The target was a DUF6508 domain-containing protein from Evansella, possibly a single domain of it.

Target sequence: MKNIKEVISYLKYFEDEYRTFYHWDPHERSSEGNIKLSYPKYDDRLNCFINAIYKSGLLMDDYAAHYKGGFTGLTPEKISAADIKELRGMLTFIIRAERFSEGSWAHAAKDKLFYYILKRLNELYKKKK

Starting design, a 63-residue minibinder: ESPFARFLRKIMRELPPEDAEEFSLYFDYLLEQKDPEGMYRFIANQPDPEIRRKLLRLFREFQ

Structure prediction before any mutation:
């Protein structure tokens, strides 16, 4: 795993209760074939965080083998008790949700899911020598 | 079962097996979101033109 310190540095970003993570661009074009598409615009720092995650090696192709609890299983209690493989599974599940429902990253950030995952990651990283 | 849930199941049946398996992991989440526009974006981003066309037909029938 690479750049773990950079990933963990986003704790302060996700801790802010009043932060806005995305907005809709009212100027979305209708030039994409026959159907107009509207897309959310994520905050630049959130996009940077997602890119750091992709580069970190934390994501796993077999995430379903390590975490099967869906969004309802992503509670502060479950996250704070996760080992590294389950935590990576939880993270991967959230990251890949965007493919099926755009806006999922912002909802996860607002619900503190990234905050709790990074907090647990930091705990596990500190114990590793 | 709700019309949106039936729509999601029809989508799953047309996806390649590996994609259908992953889609199923998010089924309850997608059902709660009730976001047809988001499903349209998912369909529009399918790389295989044959699958995309079949899913677009399902979307039109759901509308």
């Amino acid at each position: 795993m690479k750049n773990i310190k950079e990933v963990i540095s986003y704790l302060k970003y996700f801790e802010d209760e009043y932060r806005t993570f995305y907005h809709w661009d009212p100027h979305e074009r209708s030039s994409e074939g026959n159907i107009k598409l509207s897309y959310p615009k994520y905050d630049d720092r959130l996009n940077c965080f997602i890119n750091a995650i992709y580069k970190s090696g934390l994501l796993m192709d077999d995430y379903a083998a390590h975490y099967k609890g869906g969004f309802t299983g992503l509670t502060p209690e479950k996250i704070s008790a996760a080992d590294i493989k389950e935590l990576r599974g939880m993270l991967t599940f959230i990251i890949r949700a965007e493919r099926f429902s755009e806006g999922s990253w912002a909802h996860a950030a607002k619900d503190k899911l990234f905050y709790y995952i990074l907090k647990r990651l930091n705990e596990l990283y500190k114990k590793k020598k | 079962e709700s019309p949106f849930a039936r729509f999601l199941r029809k989508i799953m049946r047309e996806l390649p097996p590996e994609d259908a398996e992953e889609f199923s992991l998010y089924f309850d989440y997608l059902l709660e979101q009730k976001d047809p526009e988001g499903m349209y974006r998912f369909i529009a981003n399918q790389p295989d033109p044959e699958i995309r066309r079949k899913l677009l037909r399902l979307f039109r029938e759901f509308q």

All structures and outcomes here were computed, and none has experimental support.

The binder sat on the target through its second and third helices. On helix 2, Asp19 formed a salt bridge with target Arg99. Glu22 paired with target Arg96 and Arg99 and hydrogen-bonded to target Tyr63, against which binder Leu25 rested. Binder Tyr26 and Tyr29 made both packing contacts and hydrogen bonds, while Glu22, Phe23, Tyr26, Leu30 and helix 3's Phe42 gathered around target Phe100. Also on helix 3, Tyr40 lay against target Ile35 and Leu37, and Arg41 paired with target Glu102.

## Variant 1: Y29V

With Y29V in place, the target was predicted to be engaged far worse than by the starting design, which remained the incumbent. On helix 2, Tyr29 had packed against target Phe71, Ser101 and Ser104 and hydrogen-bonded to Ser104. Valine kept only the Phe71 contact, probably because it is short and has no hydroxyl. Binder Gln33 gained a hydrogen bond to target Ser101, but binder Asp19 lost its salt bridge.

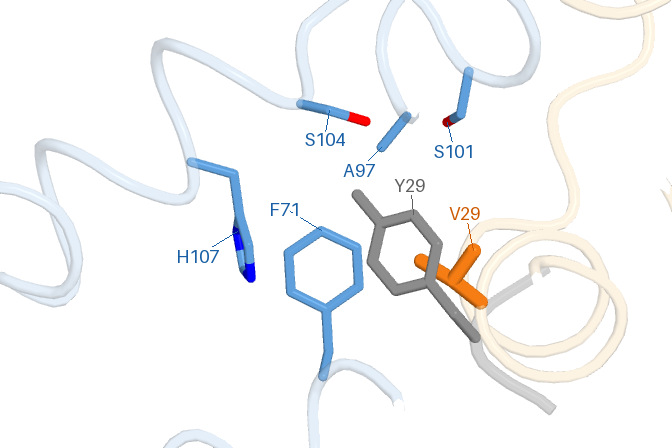
Y29V near target Phe71, Ser101 and Ser104, with the old side chain gray, the new one orange and target residues blue. Only one of the repeated predictions is pictured each time, with dashes for its possible hydrogen bonds; the text goes by what most predictions agree on, which may be fewer bonds.

## Variant 2: Y26K

The short version for Y26K: likely far worse binding. Binder Tyr26 had lain against target Phe93, Arg96, Ala97 and Phe100, hydrogen-bonding to target Tyr63 and the Phe93 backbone. The lysine variant could not be placed reliably on the target. A flexible, positive chain was presumably a poor substitute for a ring in a largely nonpolar site bordered by arginine.

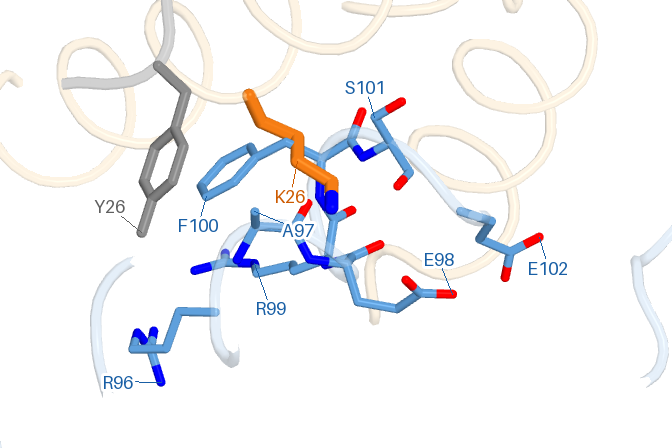
Y26K laid onto the earlier design's pose, near target Arg96, Ala97 and Phe100.

## Variant 3: Y29R

The binder carrying Y29R underperformed the incumbent in predicted binding. Like valine, arginine touched target Phe71 but gave up the tyrosine's contacts with Ser101 and Ser104. Binder Gln33 again bonded to target Ser101, and binder Glu22 stopped packing on target Tyr63. The setback was smaller than with valine, but length and hydrogen-bond donors apparently could not replace a hydroxyl held on a rigid ring.

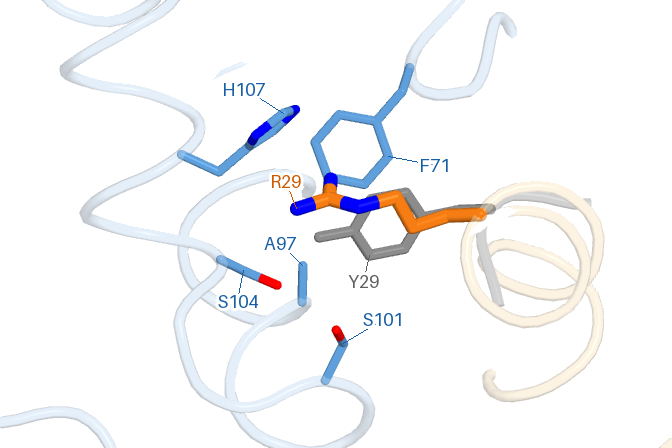
Y29R near target Phe71, Ser101 and Ser104.

## Variant 4: Q33W

As a result of Q33W, predicted affinity was neither gained nor lost, and the mutation was not kept. Gln33, on helix 2, had only grazed target Ser101 and His107. Tryptophan hydrogen-bonded to Ser101 and packed on Gly103 and His107, and binder Gly38 gained a backbone hydrogen bond with target Glu102. Losses may have offset this: the binder's Asp19 salt bridge went, as did Tyr29's packing on target Ser101 and Leu30's on target Phe100.

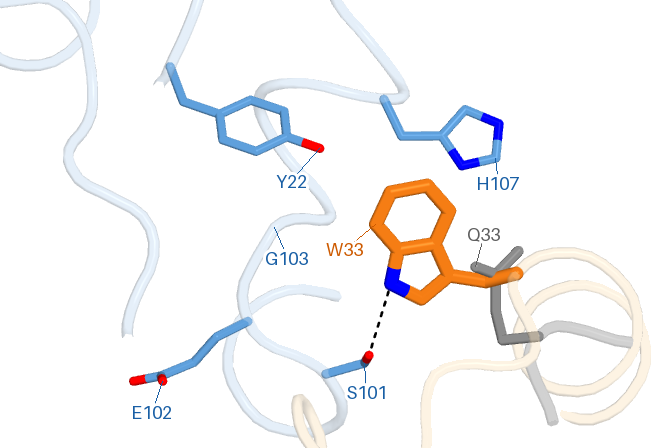
Q33W near target Ser101, Gly103 and His107.

## Variant 5: Q33T

With Q33T, the modelled binder gripped the target worse than the incumbent did. The shorter threonine only brushed target Ser101 and no longer reached His107. Binder Asp35 picked up a hydrogen bond to Ser101, but Asp19 lost its salt bridge and Glu22 its packing on target Phe100. The cost may therefore have come from shifts elsewhere along helix 2.

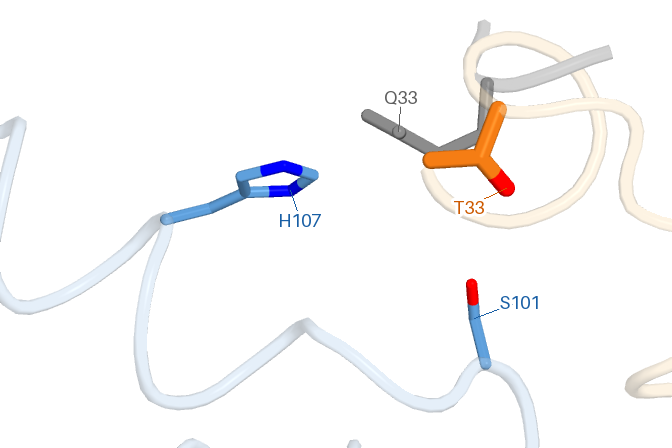
Q33T near target Ser101 and His107.

## Variant 6: Q33H

With Q33H in place, predicted engagement was worse than the incumbent's. Histidine made no lasting contact where glutamine had lightly touched the target, and binder Tyr40 came away from target Ile35. These small changes did not clearly explain the result.

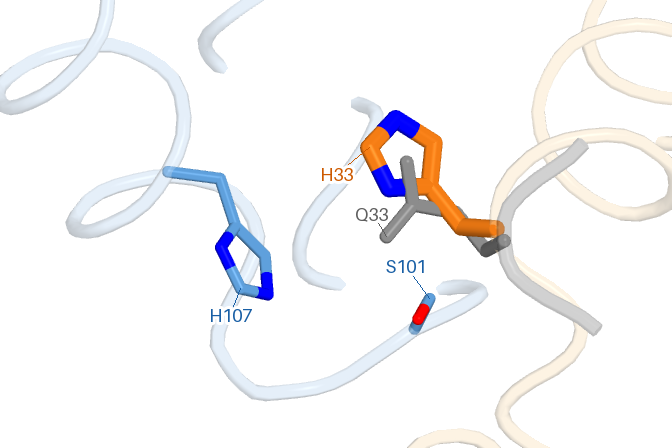
Q33H near target Ser101 and His107.

## Variant 7: E22K and F23L

For E22K with F23L, the forecast was far worse binding. No dependable pose emerged. Lysine put a positive charge where binder Glu22 had paired with target Arg96 and Arg99, making repulsion plausible. Leucine removed the neighbouring ring that had packed on target Phe100. Either mutation, or both, could have been responsible.

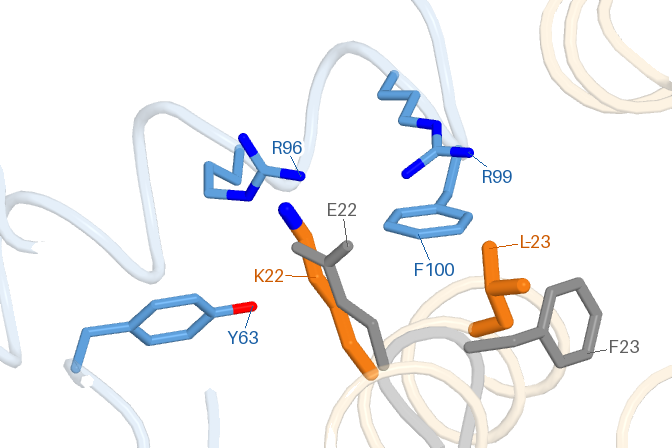
E22K and F23L laid onto the earlier design's pose, near target Tyr63, Arg96, Arg99 and Phe100.

## Variant 8: F42L

The F42L binder fell far short of the incumbent in predicted binding. Phe42 had reached from helix 3 to target Phe100, and with leucine there the complex had no convincing arrangement. Since leucine is also hydrophobic, the ring's size and flat shape probably mattered, whether for meeting Phe100 or for bracing the binder's own helices.

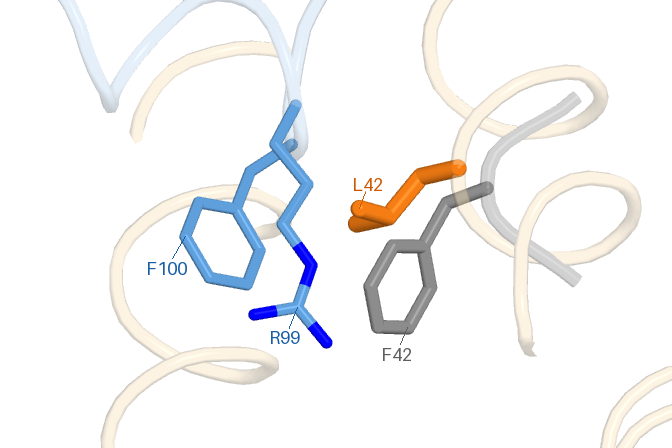
F42L laid onto the earlier design's pose, near target Arg99 and Phe100.

## Variant 9: E22Y

As a result of E22Y, much predicted affinity was lost. The variant's position on the target was uncertain. Tyrosine can pack and hydrogen-bond, as binder Glu22 had with target Tyr63, but it cannot form salt bridges with target Arg96 and Arg99. The missing charge was a likely cause, perhaps compounded by bulk.

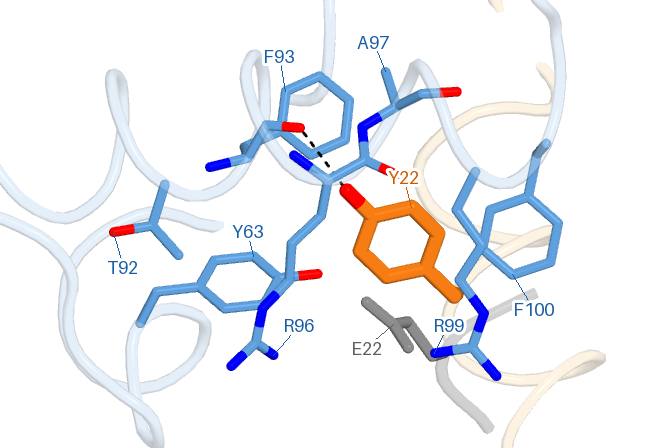
E22Y near target Tyr63, Arg96, Arg99 and Phe100.

## Variant 10: E37R and F62Y

With E37R and F62Y, the binder was predicted to grip the target better, and it became the incumbent. On helix 3, Glu37 had just skimmed target Ser38, whereas arginine's long chain packed on target Leu37. Position 62, on helix 4, made no stable target contact before or after.

Binder Gly38 gained a backbone hydrogen bond with target Glu102, and Phe42 added packing on target Arg99. Binder Tyr29 lost its packing on target Ser101, and Tyr40 on target Ile35. The arginine offered the more direct explanation, but neither mutation was tested alone.

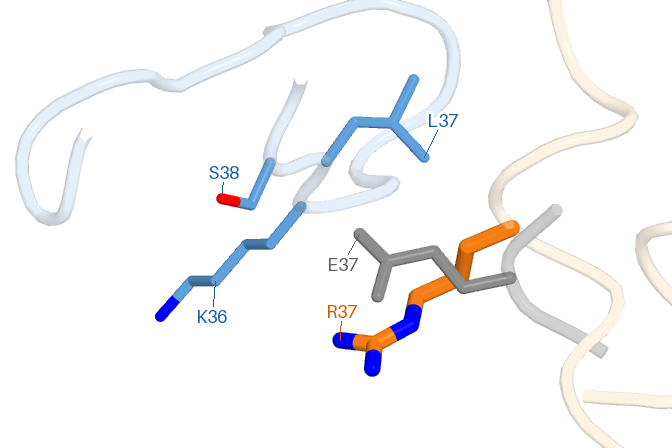
E37R near target Lys36, Leu37 and Ser38.

## Variant 11: F23D

With F23D added, the target was expected to be engaged far worse than by the incumbent. Binder Phe23 had packed on target Phe100, and the aspartate variant had no reliable pose. A small charged group likely suited that aromatic surface poorly, even with target Arg99 nearby.

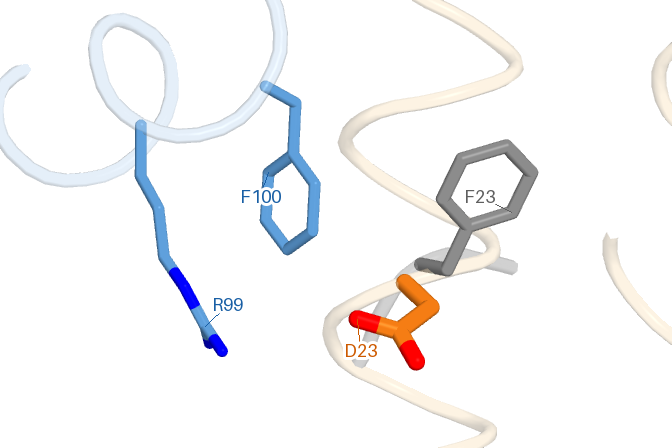
F23D laid onto the earlier design's pose, near target Arg99 and Phe100.

## Variant 12: E22R

In brief, E22R likely meant far worse binding. It too left the binder without a credible placement. This time the charge at position 22 was reversed on its own, replacing the partner of target Arg96 and Arg99 with another arginine. Together with E22Y, this suggested that the site needed the acid.

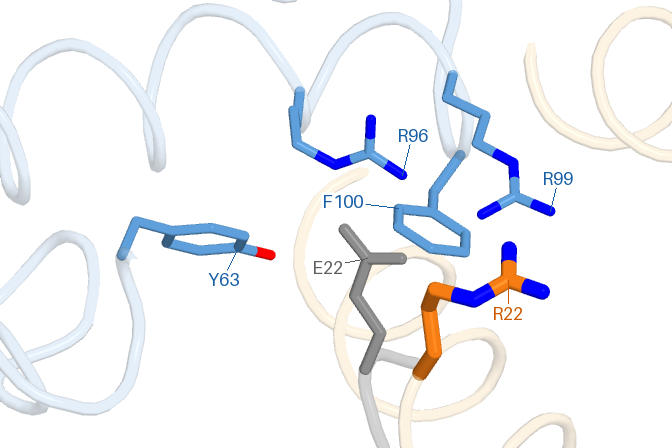
E22R laid onto the earlier design's pose, near target Tyr63, Arg96, Arg99 and Phe100.

## Variant 13: G38S

The binder carrying G38S outperformed the incumbent in predicted binding and replaced it, retaining E37R and F62Y. On helix 3, Gly38 had offered only its backbone hydrogen bond with target Glu102. Serine preserved that bond while packing against target Ser101 and hydrogen-bonding to it. A small hydroxyl side chain seemed to fit this polar loop without displacing the backbone.

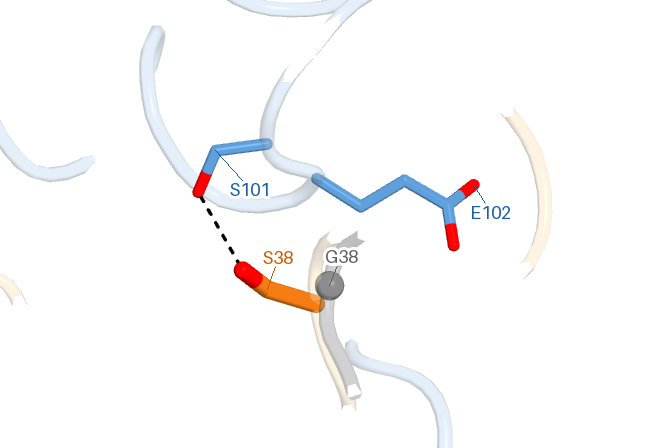
G38S near target Ser101 and Glu102.

## Variant 14: E22L and L56Q

As a result of E22L and L56Q, predicted affinity dropped sharply. Leu22 lost the glutamate's salt bridges and hydrogen bond, making only glancing contact with target Tyr63, Arg99 and Phe100. On helix 4, Gln56 lost the leucine's faint contact with target Glu32. Binder Leu30 gained packing on target Ser101, but Leu25 left target Tyr63, and binder Phe59 and Gln63 left target Ile35. Losing the acid fitted the earlier results, although L56Q may have contributed.

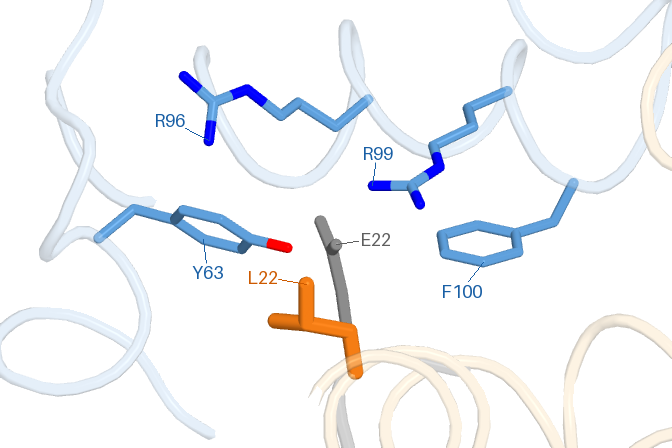
E22L near target Tyr63, Arg96, Arg99 and Phe100.

## Variant 15: F23N and Q33H

With F23N and Q33H, the computed grip was far worse. No trustworthy pose was found. Asparagine removed the binder ring that met target Phe100, echoing F23D without the charge. Histidine replaced a glutamine that grazed target His107. Since Q33H alone had been unfavorable on the starting design, the loss could not be assigned wholly to position 23.

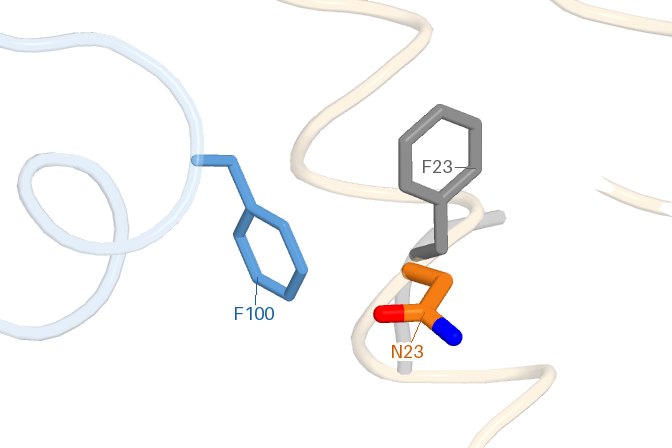
F23N laid onto the earlier design's pose, near target Phe100.

## Variant 16: R37E and Y40F

With R37E and Y40F in place, modelled engagement was worse than the incumbent's. Binder Glu37 still packed on target Leu37, but traded the arginine's hydrogen bond to the target Lys36 backbone for one to target Ser38. Binder Phe40 kept the tyrosine's contact with Leu37 and touched target Ile35 instead of Glu32.

Binder Tyr29 and Arg41 regained contacts, but binder Ser38 lost its hydrogen bonds to target Ser101 and Glu102, and binder Gln63 left target Ile35. Helix 3 may have been seated less well, through either mutation or both.

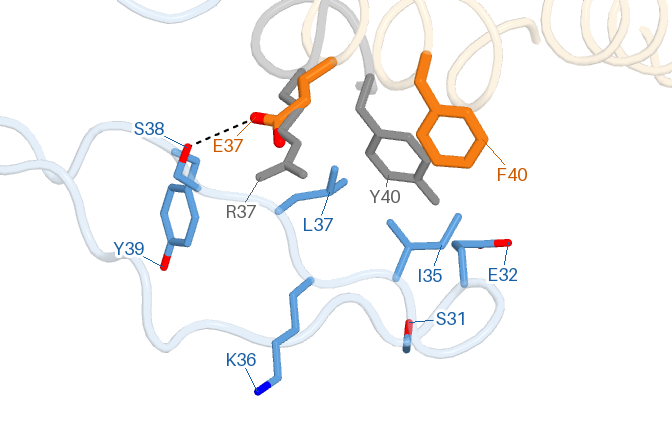
R37E and Y40F near target Glu32, Ile35, Lys36, Leu37 and Ser38.

## Variant 17: L56F

The short version for L56F: likely no change in binding, so the incumbent stayed. Binder Leu56 had scarcely reached target Glu32, and phenylalanine made no consistent contact. Binder Gln63 lost its packing on target Ile35 at no evident cost. Position 56 appeared too peripheral for a larger hydrophobic group to help.

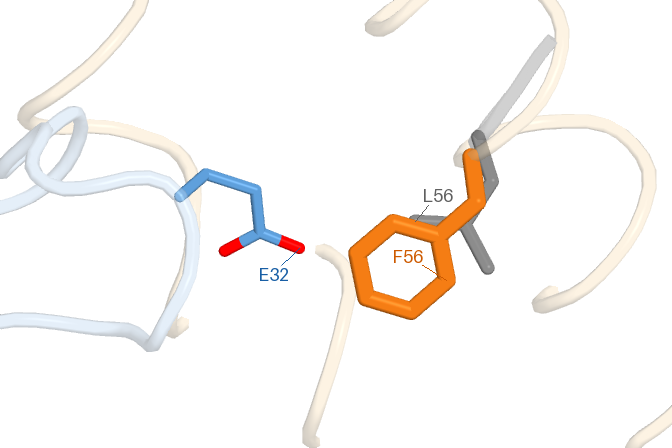
L56F near target Glu32.

## Variant 18: Y26H and F42Y

The binder carrying Y26H and F42Y trailed the incumbent in predicted binding. His26 kept the hydrogen bond to target Tyr63 and much of the packing, adding Arg96, but lost Phe71 and the bond to the Phe93 backbone, plausibly through shorter reach. Binder Tyr42 held target Phe100 but not Arg99.

Binder Leu25 and Tyr29 gained packing, while Asp19 lost its salt bridge and binder Ser38 its hydrogen bonds. Keeping rings at both positions may explain why this was milder than Y26K or F42L, though the two effects were not separated.

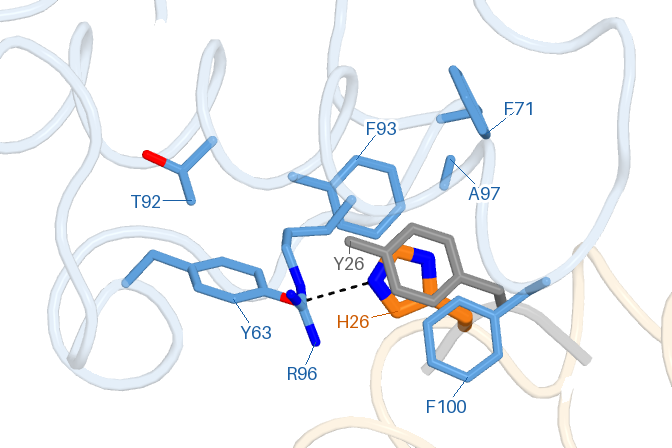
Y26H near target Tyr63, Phe71, Phe93, Arg96 and Phe100.

## The final design

The best design was variant 13, carrying E37R, G38S and F62Y. It was predicted to bind far better than the starting design, with a confidently modelled interface.

Final sequence: ESPFARFLRKIMRELPPEDAEEFSLYFDYLLEQKDPRSMYRFIANQPDPEIRRKLLRLFREYQ

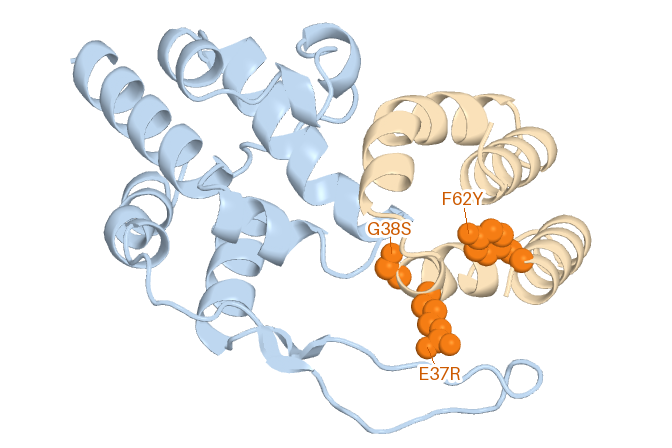
The final complex, with the target pale blue, the binder pale orange and side chains differing from the start as orange spheres.

## What the target wanted

The predictions favored an acid at binder position 22, facing target Arg96, Arg99 and Tyr63. They favored phenylalanines at 23 and 42 against target Phe100, and tyrosines at 26 and 29, whose rings packed while hydrogen bonds tied them to target Tyr63, the Phe93 backbone and Ser104.

Along the target's loops, they favored serine at binder position 38, bonded to target Ser101 and Glu102. Arginine at 37 met target Lys36 and Leu37, though its benefit was never isolated. Binder Tyr40 and Arg41 completed this patch. Beside it, binder Phe59, Arg60 and Gln63 packed on target Ile35, with Arg60 also pairing with target Glu32, but these three went untested.

The predictions argued against positive or neutral replacements at binder position 22, against removing the rings at 23, 26, 29 or 42, and against threonine or histidine at 33. Extra bulk at 33 or 56 brought no predicted gain.